The target, a Pseudomonadota protein containing an Activator of Hsp90 ATPase homologue 1/2-like C-terminal domain: MTMLDQTPSGETLLSELIAKDAVRIERLLPGPIERLWNYWIDPDKRRTWFGAGEIEPRTGGRVGILIRNADLSDAGDLPPPKYAEHGNENRIIGHVTVCEPPRLFGFRWQHGPDLESDVRVELEPRGDKVLLRLTHTRLPSRAALVSVSAGWQTHLGILEAHLAGETPQSFWRTMTRLDAIYDQRIPPW

The starting nanobody: EVQLVESGGGLVQTGGSLRLSCTASGSILTFIEMGWYRQVPGTQYELVAGITSSGSTEYEDSVKGRFTISRDNAKNTLYLQMNSLKPEDTGMYYCAGFSGSLLIFSWGQGTQVTVSS

Folding the sequences together gives this model.
Amino acid sequence: MTMLDQTPSGETLLSELIAKDAVRIERLLPGPIERLWNYWIDPDKRRTWFGAGEIEPRTGGRVGILIRNADLSDAGDLPPPKYAEHGNENRIIGHVTVCEPPRLFGFRWQHGPDLESDVRVELEPRGDKVLLRLTHTRLPSRAALVSVSAGWQTHLGILEAHLAGETPQSFWRTMTRLDAIYDQRIPPW
Amino acid sequence: EVQLVESGGGLVQTGGSLRLSCTASGSILTFIEMGWYRQVPGTQYELVAGITSSGSTEYEDSVKGRFTISRDNAKNTLYLQMNSLKPEDTGMYYCAGFSGSLLIFSWGQGTQVTVSS
């Protein structure tokens, strides 16, 4: 009889609704702030927790990120049916809306010709750690709120493990668990 | 890439009804959510009605009780039944759906709905 027979300690839900169409997630991460900044800007570091691809780090710069969540997953950790083929590869196309190293980075994510959402990342020193605050606004539906709430928490958890020198949790197992919990908690649109 | 084609738009008098259809070139169950979007002039598209792969529905407040979203999985077709139409419902209606954990969208070309006084 091991810990595996118990439900996990209550999962701390880090993504919060801040408006009908917006979520915010906060995490206290290992510093220093310049190291954390490079995990967002440098594609070689960013691919370890999110995705490769170039970001031009200036207002109006291009954002082209290719996320392959299978690369963040253990062998045999497969996406559930709702995330099957399309859930293993995601493309972010957009442009930088603000870039003030090492504290503030924002981009506009293009979902279609006239549908965009905004991501804003703020980094704030807190002693020897850094508070990361991510806000994702103008999300188009409740189902979208569920998906990005779980997605951001999963990706940022992998980042935290890398910064702490720890083995990260496998992506799809974590994503699947969080998606179900957020789907229960996020209220009707 | 799944292609989406809308139909069923047109001109109708206030109080009338229309039924929009959106036919997909592949299985609609691959979308986390499909829905109907319309654009307020000068703004981005907003969701009018959505239906998830599990069958849960959501509606914009202004259309609740008047519009019904549904689907026929065997025909890979999404529907929007629009009743008690008002001039404020006039606009271009787009079928769209997203997949993937971070919102990969597919869009139709749109169908015009015009509600006359």

The site spanned a target helix carrying Ala143, Ala144 and Val148, the strands around Asn90 and His111, and neighboring loops. The nanobody's CDR3 loop lay against the helix and strands, while CDR1, CDR2 and part of the framework met the surrounding surface. Residues are numbered sequentially along each chain, not by an antibody scheme.

All structures were predicted, and changes in binding were judged by a model's score for the interface, with nothing measured in the lab. Each variant was made from, and compared with, the best design so far, called the reference. Mutations were always in the nanobody.

The first variant carried Thr30Ser in CDR1, where threonine only grazed the target's His86. The predicted effect was neutral, and the starting design stayed the reference. Serine hydrogen-bonded to His86 and rested against target Glu85, but these added contacts brought no clear benefit.

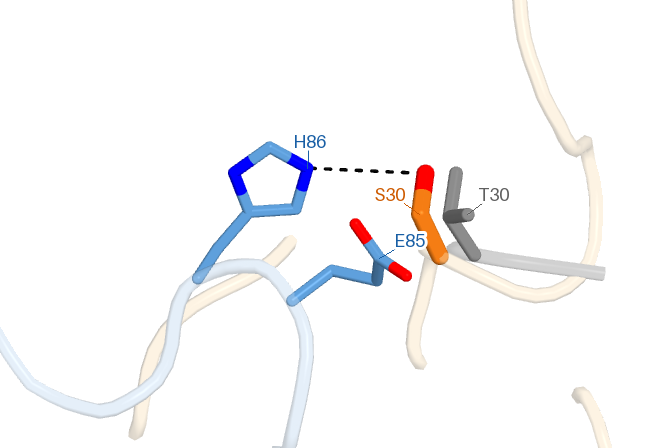
Thr30Ser beside Glu85 and His86, with the old side chain in gray, the new one in orange and target residues in blue. Throughout, dashed lines are the polar contacts of just the one model drawn; only those that persist from model to model count as bonds in the text.

Ser99Lys and Ser101Leu came together in CDR3. Ser99 had rested against target His86, and Ser101 had hydrogen-bonded to target Asn69 and Asn90. The pair was expected to enhance affinity, and both mutations entered the reference. Lys99 added a salt bridge to the target's Glu85, while Leu101 settled among its Tyr83, Ser147, Phe171 and Met175. Either the charge pairing or the covering of a largely hydrophobic patch could explain the gain, since neither mutation was tried alone.

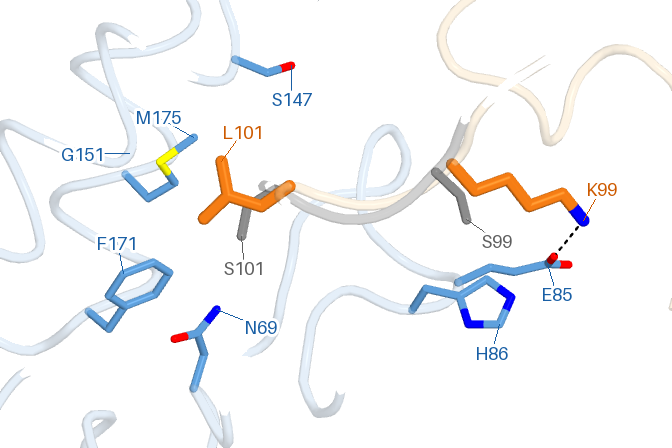
Ser99Lys and Ser101Leu, with target Asn69, Glu85, His86, Ser147, Phe171 and Met175.

The next variant combined Glu58Leu in CDR2 with Phe105Leu in CDR3. Glu58 had hydrogen-bonded to the target backbone at Arg142 and Ala143, and Phe105 had lain against target His111, Leu115 and Pro140. The result was far inferior by the score. The model could not place the nanobody with confidence, leaving no new contacts to interpret. Leucine lacks both glutamate's hydrogen-bonding group and phenylalanine's broad ring, so either loss may have mattered.

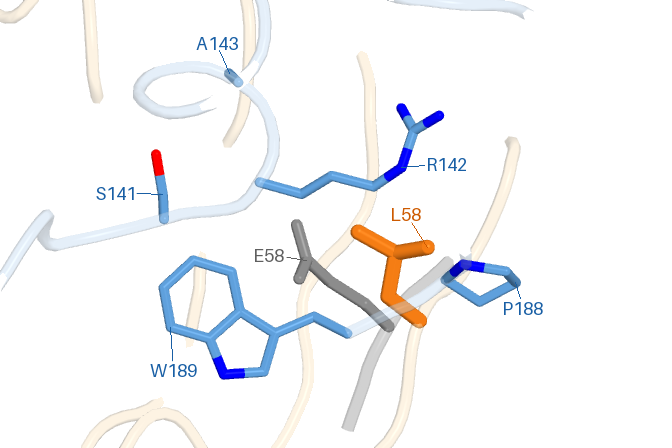
Glu58Leu near target Ser141, Arg142, Ala143 and Trp189.

Ile32Leu and Gly100Trp altered a CDR1 residue that touched target Lys82 and Tyr83, and a CDR3 glycine that skimmed target Tyr83, Glu85 and His86. The predicted effect was strongly negative, and no reliable pose emerged. Tryptophan may have crowded the interface or prevented a bend that glycine allowed, though the mutation at 32 could also have contributed.

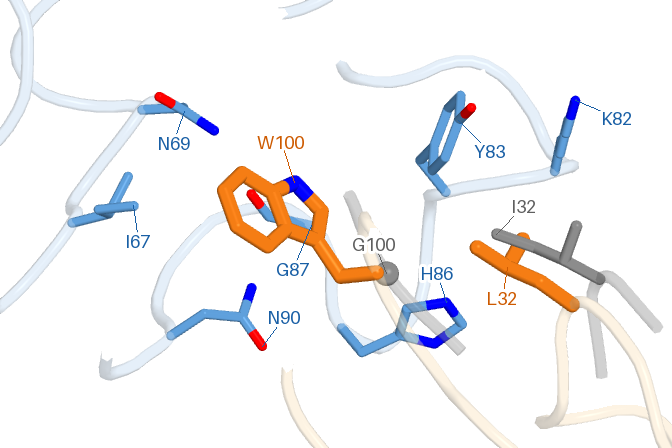
Ile32Leu and Gly100Trp, with target Asn69, Lys82, Tyr83, His86 and Asn90.

Further along CDR3 came Ile104Leu and Phe105Asn. Ile104 had contacted the target's His86 and Asn90, and Phe105 its His111, Leu115 and Pro140. This variant was expected to reduce affinity sharply. The nanobody shifted, with Leu104 meeting target His111, Asn105 finding no stable partner and Phe98 leaving the helix alanines. A small polar amide probably could not replace the aromatic ring, although the two mutations were not separated.

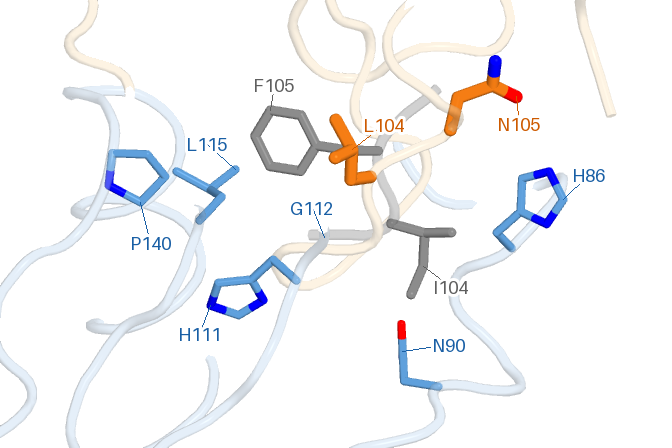
Ile104Leu and Phe105Asn among target His86, Asn90, His111, Leu115 and Pro140.

Glu58Val changed only the glutamate that bonded to the target backbone and leaned on target Arg142 and Trp189. By the score it was far inferior, and the model settled on no trustworthy arrangement. Arg142 and Ala143 lie at the start of a helix, where exposed backbone NH groups typically welcome a carboxylate. Valine cannot accept such hydrogen bonds, which likely cost the nanobody an anchor.

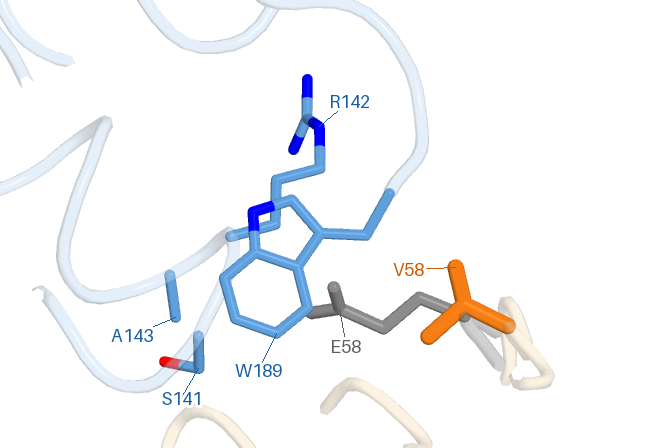
Glu58Val beside target Ser141, Arg142, Ala143 and Trp189.

Phe98Asn replaced the CDR3 ring that covered target Ala143 and Ala144. A large drop in affinity was predicted. Asparagine made no lasting contact, and the nanobody's Glu58 lost its hydrogen bond to Ala143. Neighboring alanines offer a low, nonpolar surface, which seemed to need a larger hydrophobic partner to reach it.

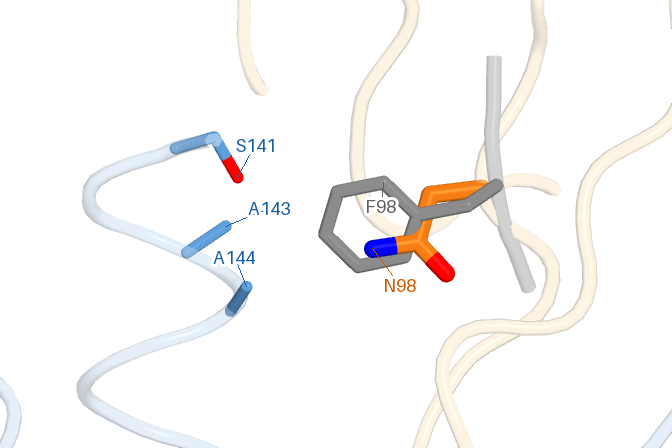
Phe98Asn facing target Ser141, Ala143 and Ala144.

Leu101Phe put a ring where leucine had touched target Tyr83, Ser147, Phe171 and Met175. It was about level with the reference by the score, so leucine stayed. Phenylalanine kept those partners and also reached the target's Asn69, Gly151 and His155, while nanobody Ile104 lost touch with target Asn90. There appeared to be room for more bulk, but wider contact alone was not enough.

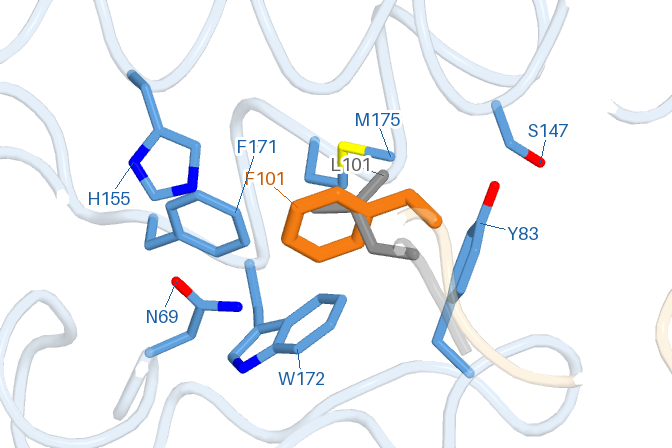
Leu101Phe among target Asn69, Tyr83, Ser147, His155, Phe171 and Met175.

Phe98Leu and Leu103Val trimmed two hydrophobic CDR3 residues, the first lying on target Ala143 and Ala144, the second on target His111 and Ala144. The predicted effect was negative. Leu98 still reached the alanines, but Val103 only brushed target Trp109 and His111, and the bond from nanobody Glu58 to Ala143 disappeared. The smaller side chains probably fitted less snugly.

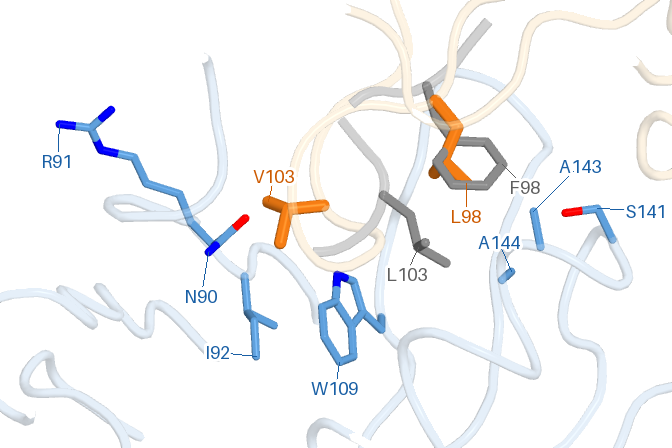
Phe98Leu and Leu103Val, with target Asn90, Ile92, Trp109, Ala143 and Ala144.

Leu103Val was then paired with Ile104Leu, changing the leucine beside target His111 and Ala144 and the isoleucine beside target His86 and Asn90. The combination was expected to reduce affinity greatly. The positions traded partners, with Val103 meeting Asn90 and Leu104 meeting His111, and nanobody Leu102 also moved onto His111. Even conservative mutations apparently could rearrange this stretch of loop.

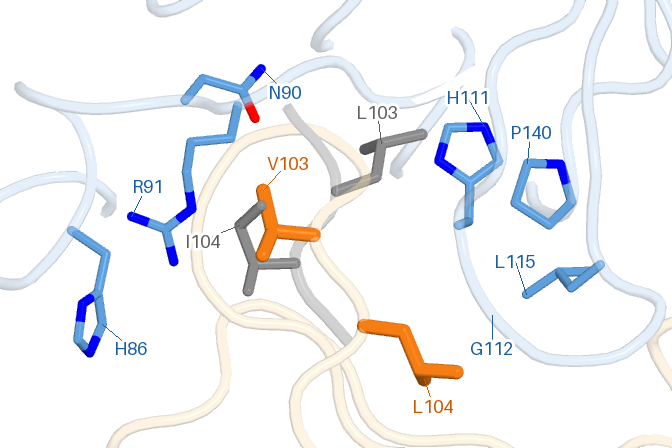
Leu103Val and Ile104Leu near target His86, Asn90, His111 and Leu115.

Leu101Lys introduced a charge where leucine lay among target Tyr83, Ser147, Phe171 and Met175. The predicted effect was strongly negative, and the nanobody's placement became uncertain. Burying a charged amine in mostly nonpolar surroundings is costly, which is a plausible explanation.

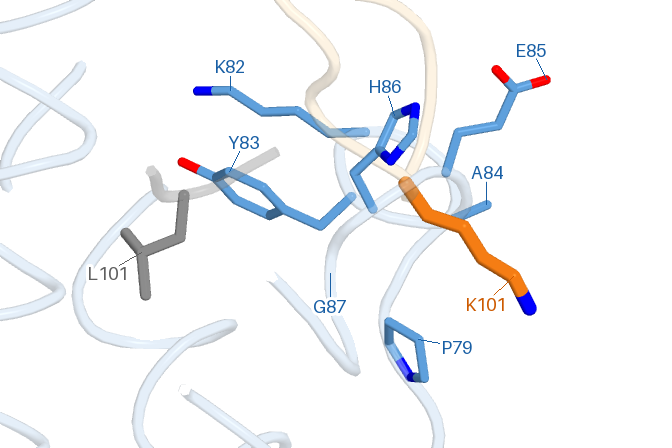
Leu101Lys laid onto the earlier design's pose, with target Lys82, Tyr83, Glu85 and His86.

Leu101Trp placed the largest aromatic side chain at that position, again replacing leucine's contacts around target Phe171 and Met175. It was superior by the score and became the reference. Trp101 pressed against the target's Phe50, Ser147, Gly151, Trp152, His155 and Met175, and hydrogen-bonded to its Asn69. Nanobody Leu103 also gained contact with target Pro140. The indole probably suited this pocket because it both filled the space over Gly151 and offered a hydrogen bond donor, which leucine and phenylalanine side chains lack.

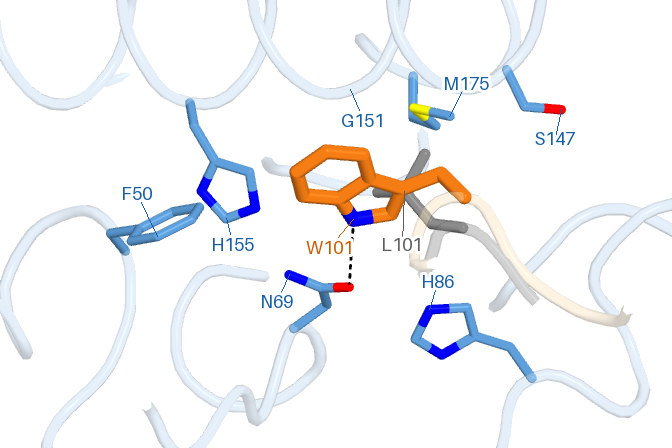
Leu101Trp among target Phe50, Asn69, Ser147, Gly151, His155 and Met175.

Phe98His and Leu102Met followed. Phe98 had covered the helix alanines, and Leu102 had nestled against target Ile67, Asn90, Ile92 and Trp109. Affinity was expected to fall. Methionine kept the same partners, whereas histidine made only glancing contact with target Ser141 and Ala143. That suggested the more polar ring at 98 as the cause, without clearing the methionine.

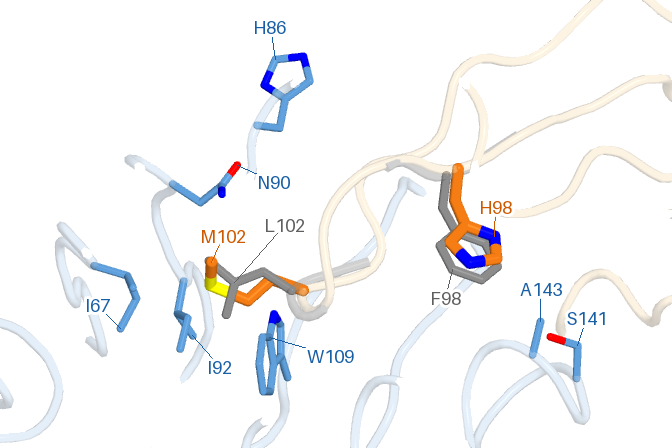
Phe98His and Leu102Met, with target Ile67, Asn90, Ile92, Trp109, Ser141 and Ala143.

Another variant joined Phe98Tyr, over the same alanines, with Leu103Ile. In this reference, Leu103 touched target His111, Pro140, Ala144 and Val148, and its backbone hydrogen-bonded to His111. The pair was far inferior by the score. Tyr98 kept the alanines and added a hydrogen bond to target Ser147, but Ile103 lost Ala144 and nanobody Glu58 let go of target Arg142. The disturbed glutamate may have mattered, though the contacts did not fully explain so large a drop.

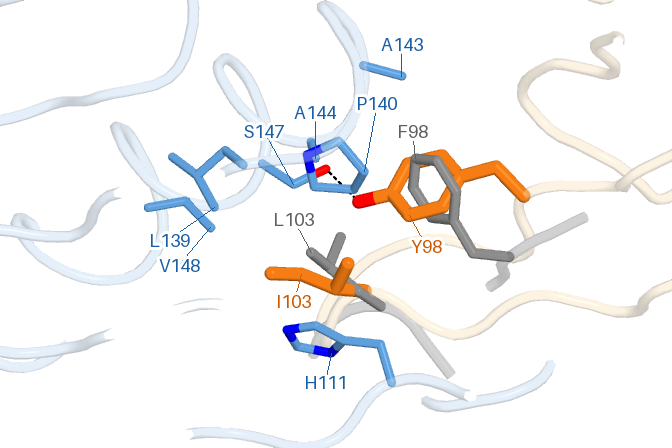
Phe98Tyr and Leu103Ile near target His111, Pro140, Ala143, Ala144, Ser147 and Val148.

Leu103Phe, on its own, enlarged the residue between target His111 and the helix. Its predicted effect was negative. The ring reached target Leu139, but the contact with Ala144 and the backbone hydrogen bond to His111 were gone. The added bulk may have nudged the loop away from the strand.

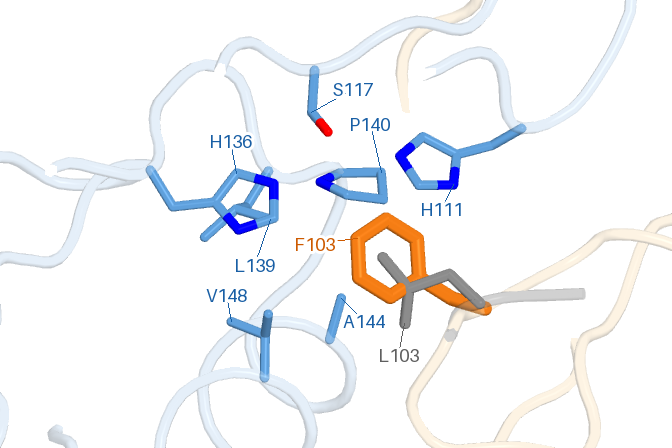
Leu103Phe among target His111, Leu139, Pro140, Ala144 and Val148.

Back in CDR1, Ile32Thr put a smaller, polar residue against target Lys82 and Tyr83. Predicted affinity was essentially unchanged, and the reference kept isoleucine. Threonine held on to Lys82 but not Tyr83, suggesting that the tyrosine contact contributed little.

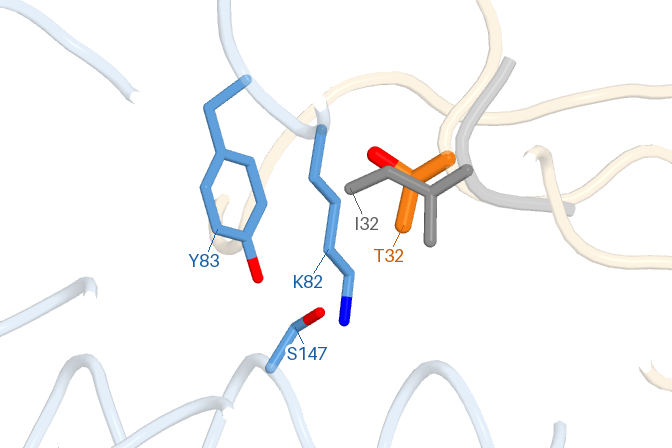
Ile32Thr beside target Lys82, Tyr83 and Ser147.

Glu58Met and Trp101Gln replaced the glutamate at the start of the target helix and the tryptophan in the pocket beside it. Together they were expected to reduce affinity substantially. Met58 touched target Ser141 and Trp189 without the backbone hydrogen bonds. Gln101 bonded to target Asn69 and His155 but gave up the indole's broad packing. Either loss could have driven the result.

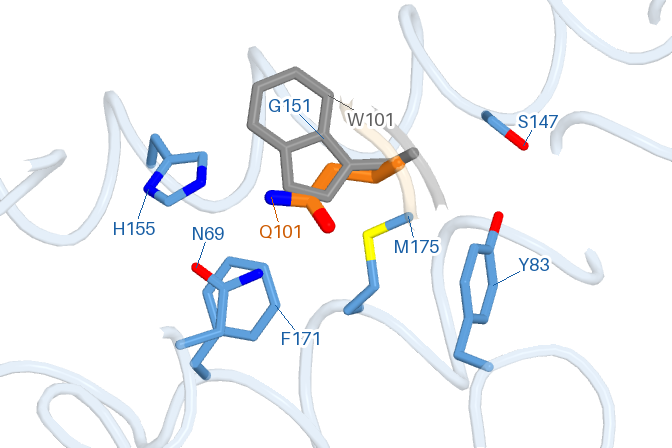
Trp101Gln, with target Asn69, Ser147, Gly151, His155 and Met175.

Ile32Phe and Glu58Thr changed the isoleucine on target Lys82 and Tyr83 and the glutamate bonded to target Arg142 and Ala143. The score rated this variant far inferior. Phe32 kept the same partners, but Thr58 reached only target Trp189, and nanobody Trp101 lost its bond to target Asn69. As in the other variants at 58, the missing carboxylate was a likely cause.

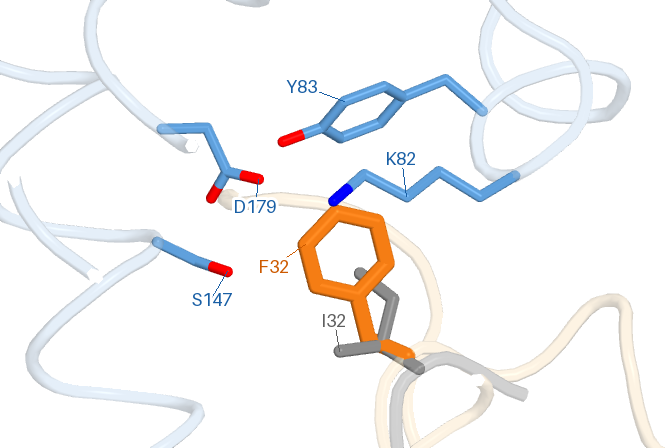
Ile32Phe near target Lys82, Tyr83, Ser147 and Asp179.

The best design carried Ser99Lys and Ser101Trp relative to the start. It was far superior to the starting nanobody by the score, and its interface was predicted with confidence.

Its sequence: EVQLVESGGGLVQTGGSLRLSCTASGSILTFIEMGWYRQVPGTQYELVAGITSSGSTEYEDSVKGRFTISRDNAKNTLYLQMNSLKPEDTGMYYCAGFKGWLLIFSWGQGTQVTVSS

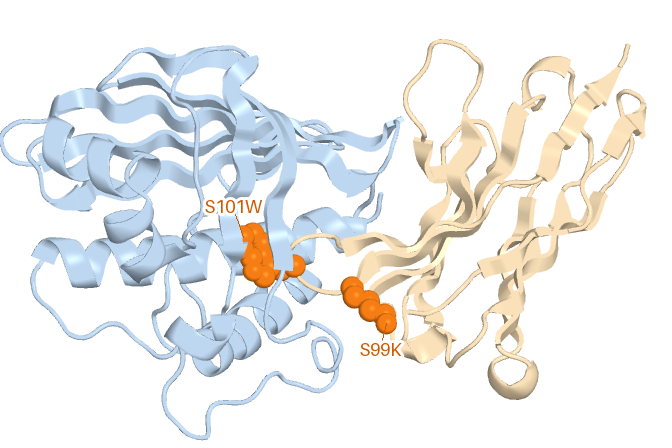
The whole final complex, with the target in pale blue, the nanobody in pale orange and the Ser99Lys and Ser101Trp side chains as orange spheres.

Against this target, the predictions favored a hydrophobic CDR3 supported by a well-placed glutamate in CDR2. Position 101 did best with tryptophan, which filled the pocket lined by target Phe50, Gly151, Trp152 and Met175 while bonding to Asn69. Position 58 called for glutamate facing the backbone of target Arg142 and Ala143, and every variant that replaced it fell far behind.

Elsewhere in CDR3, the model preferred Phe98 over the helix alanines and Leu103 between target His111 and Val148. Gly100, Leu102, Ile104 and Phe105 also looked worth keeping, though they were changed only in pairs. Lys99 beside target Glu85 was compatible with the site, but its own contribution was never isolated. CDR1 was more forgiving, accepting serine at 30 and threonine at 32.

The predictions argued against losing the carboxylate at 58, putting lysine at 101, placing a small polar residue at 98, or enlarging 103. Paired mutations added cautions about bulk at 100, valine or isoleucine at 103, and removing the ring at 105. Extra contacts alone were a poor guide: the favored design filled the pocket at 101 while leaving the surrounding packing and backbone hydrogen bonds largely in place.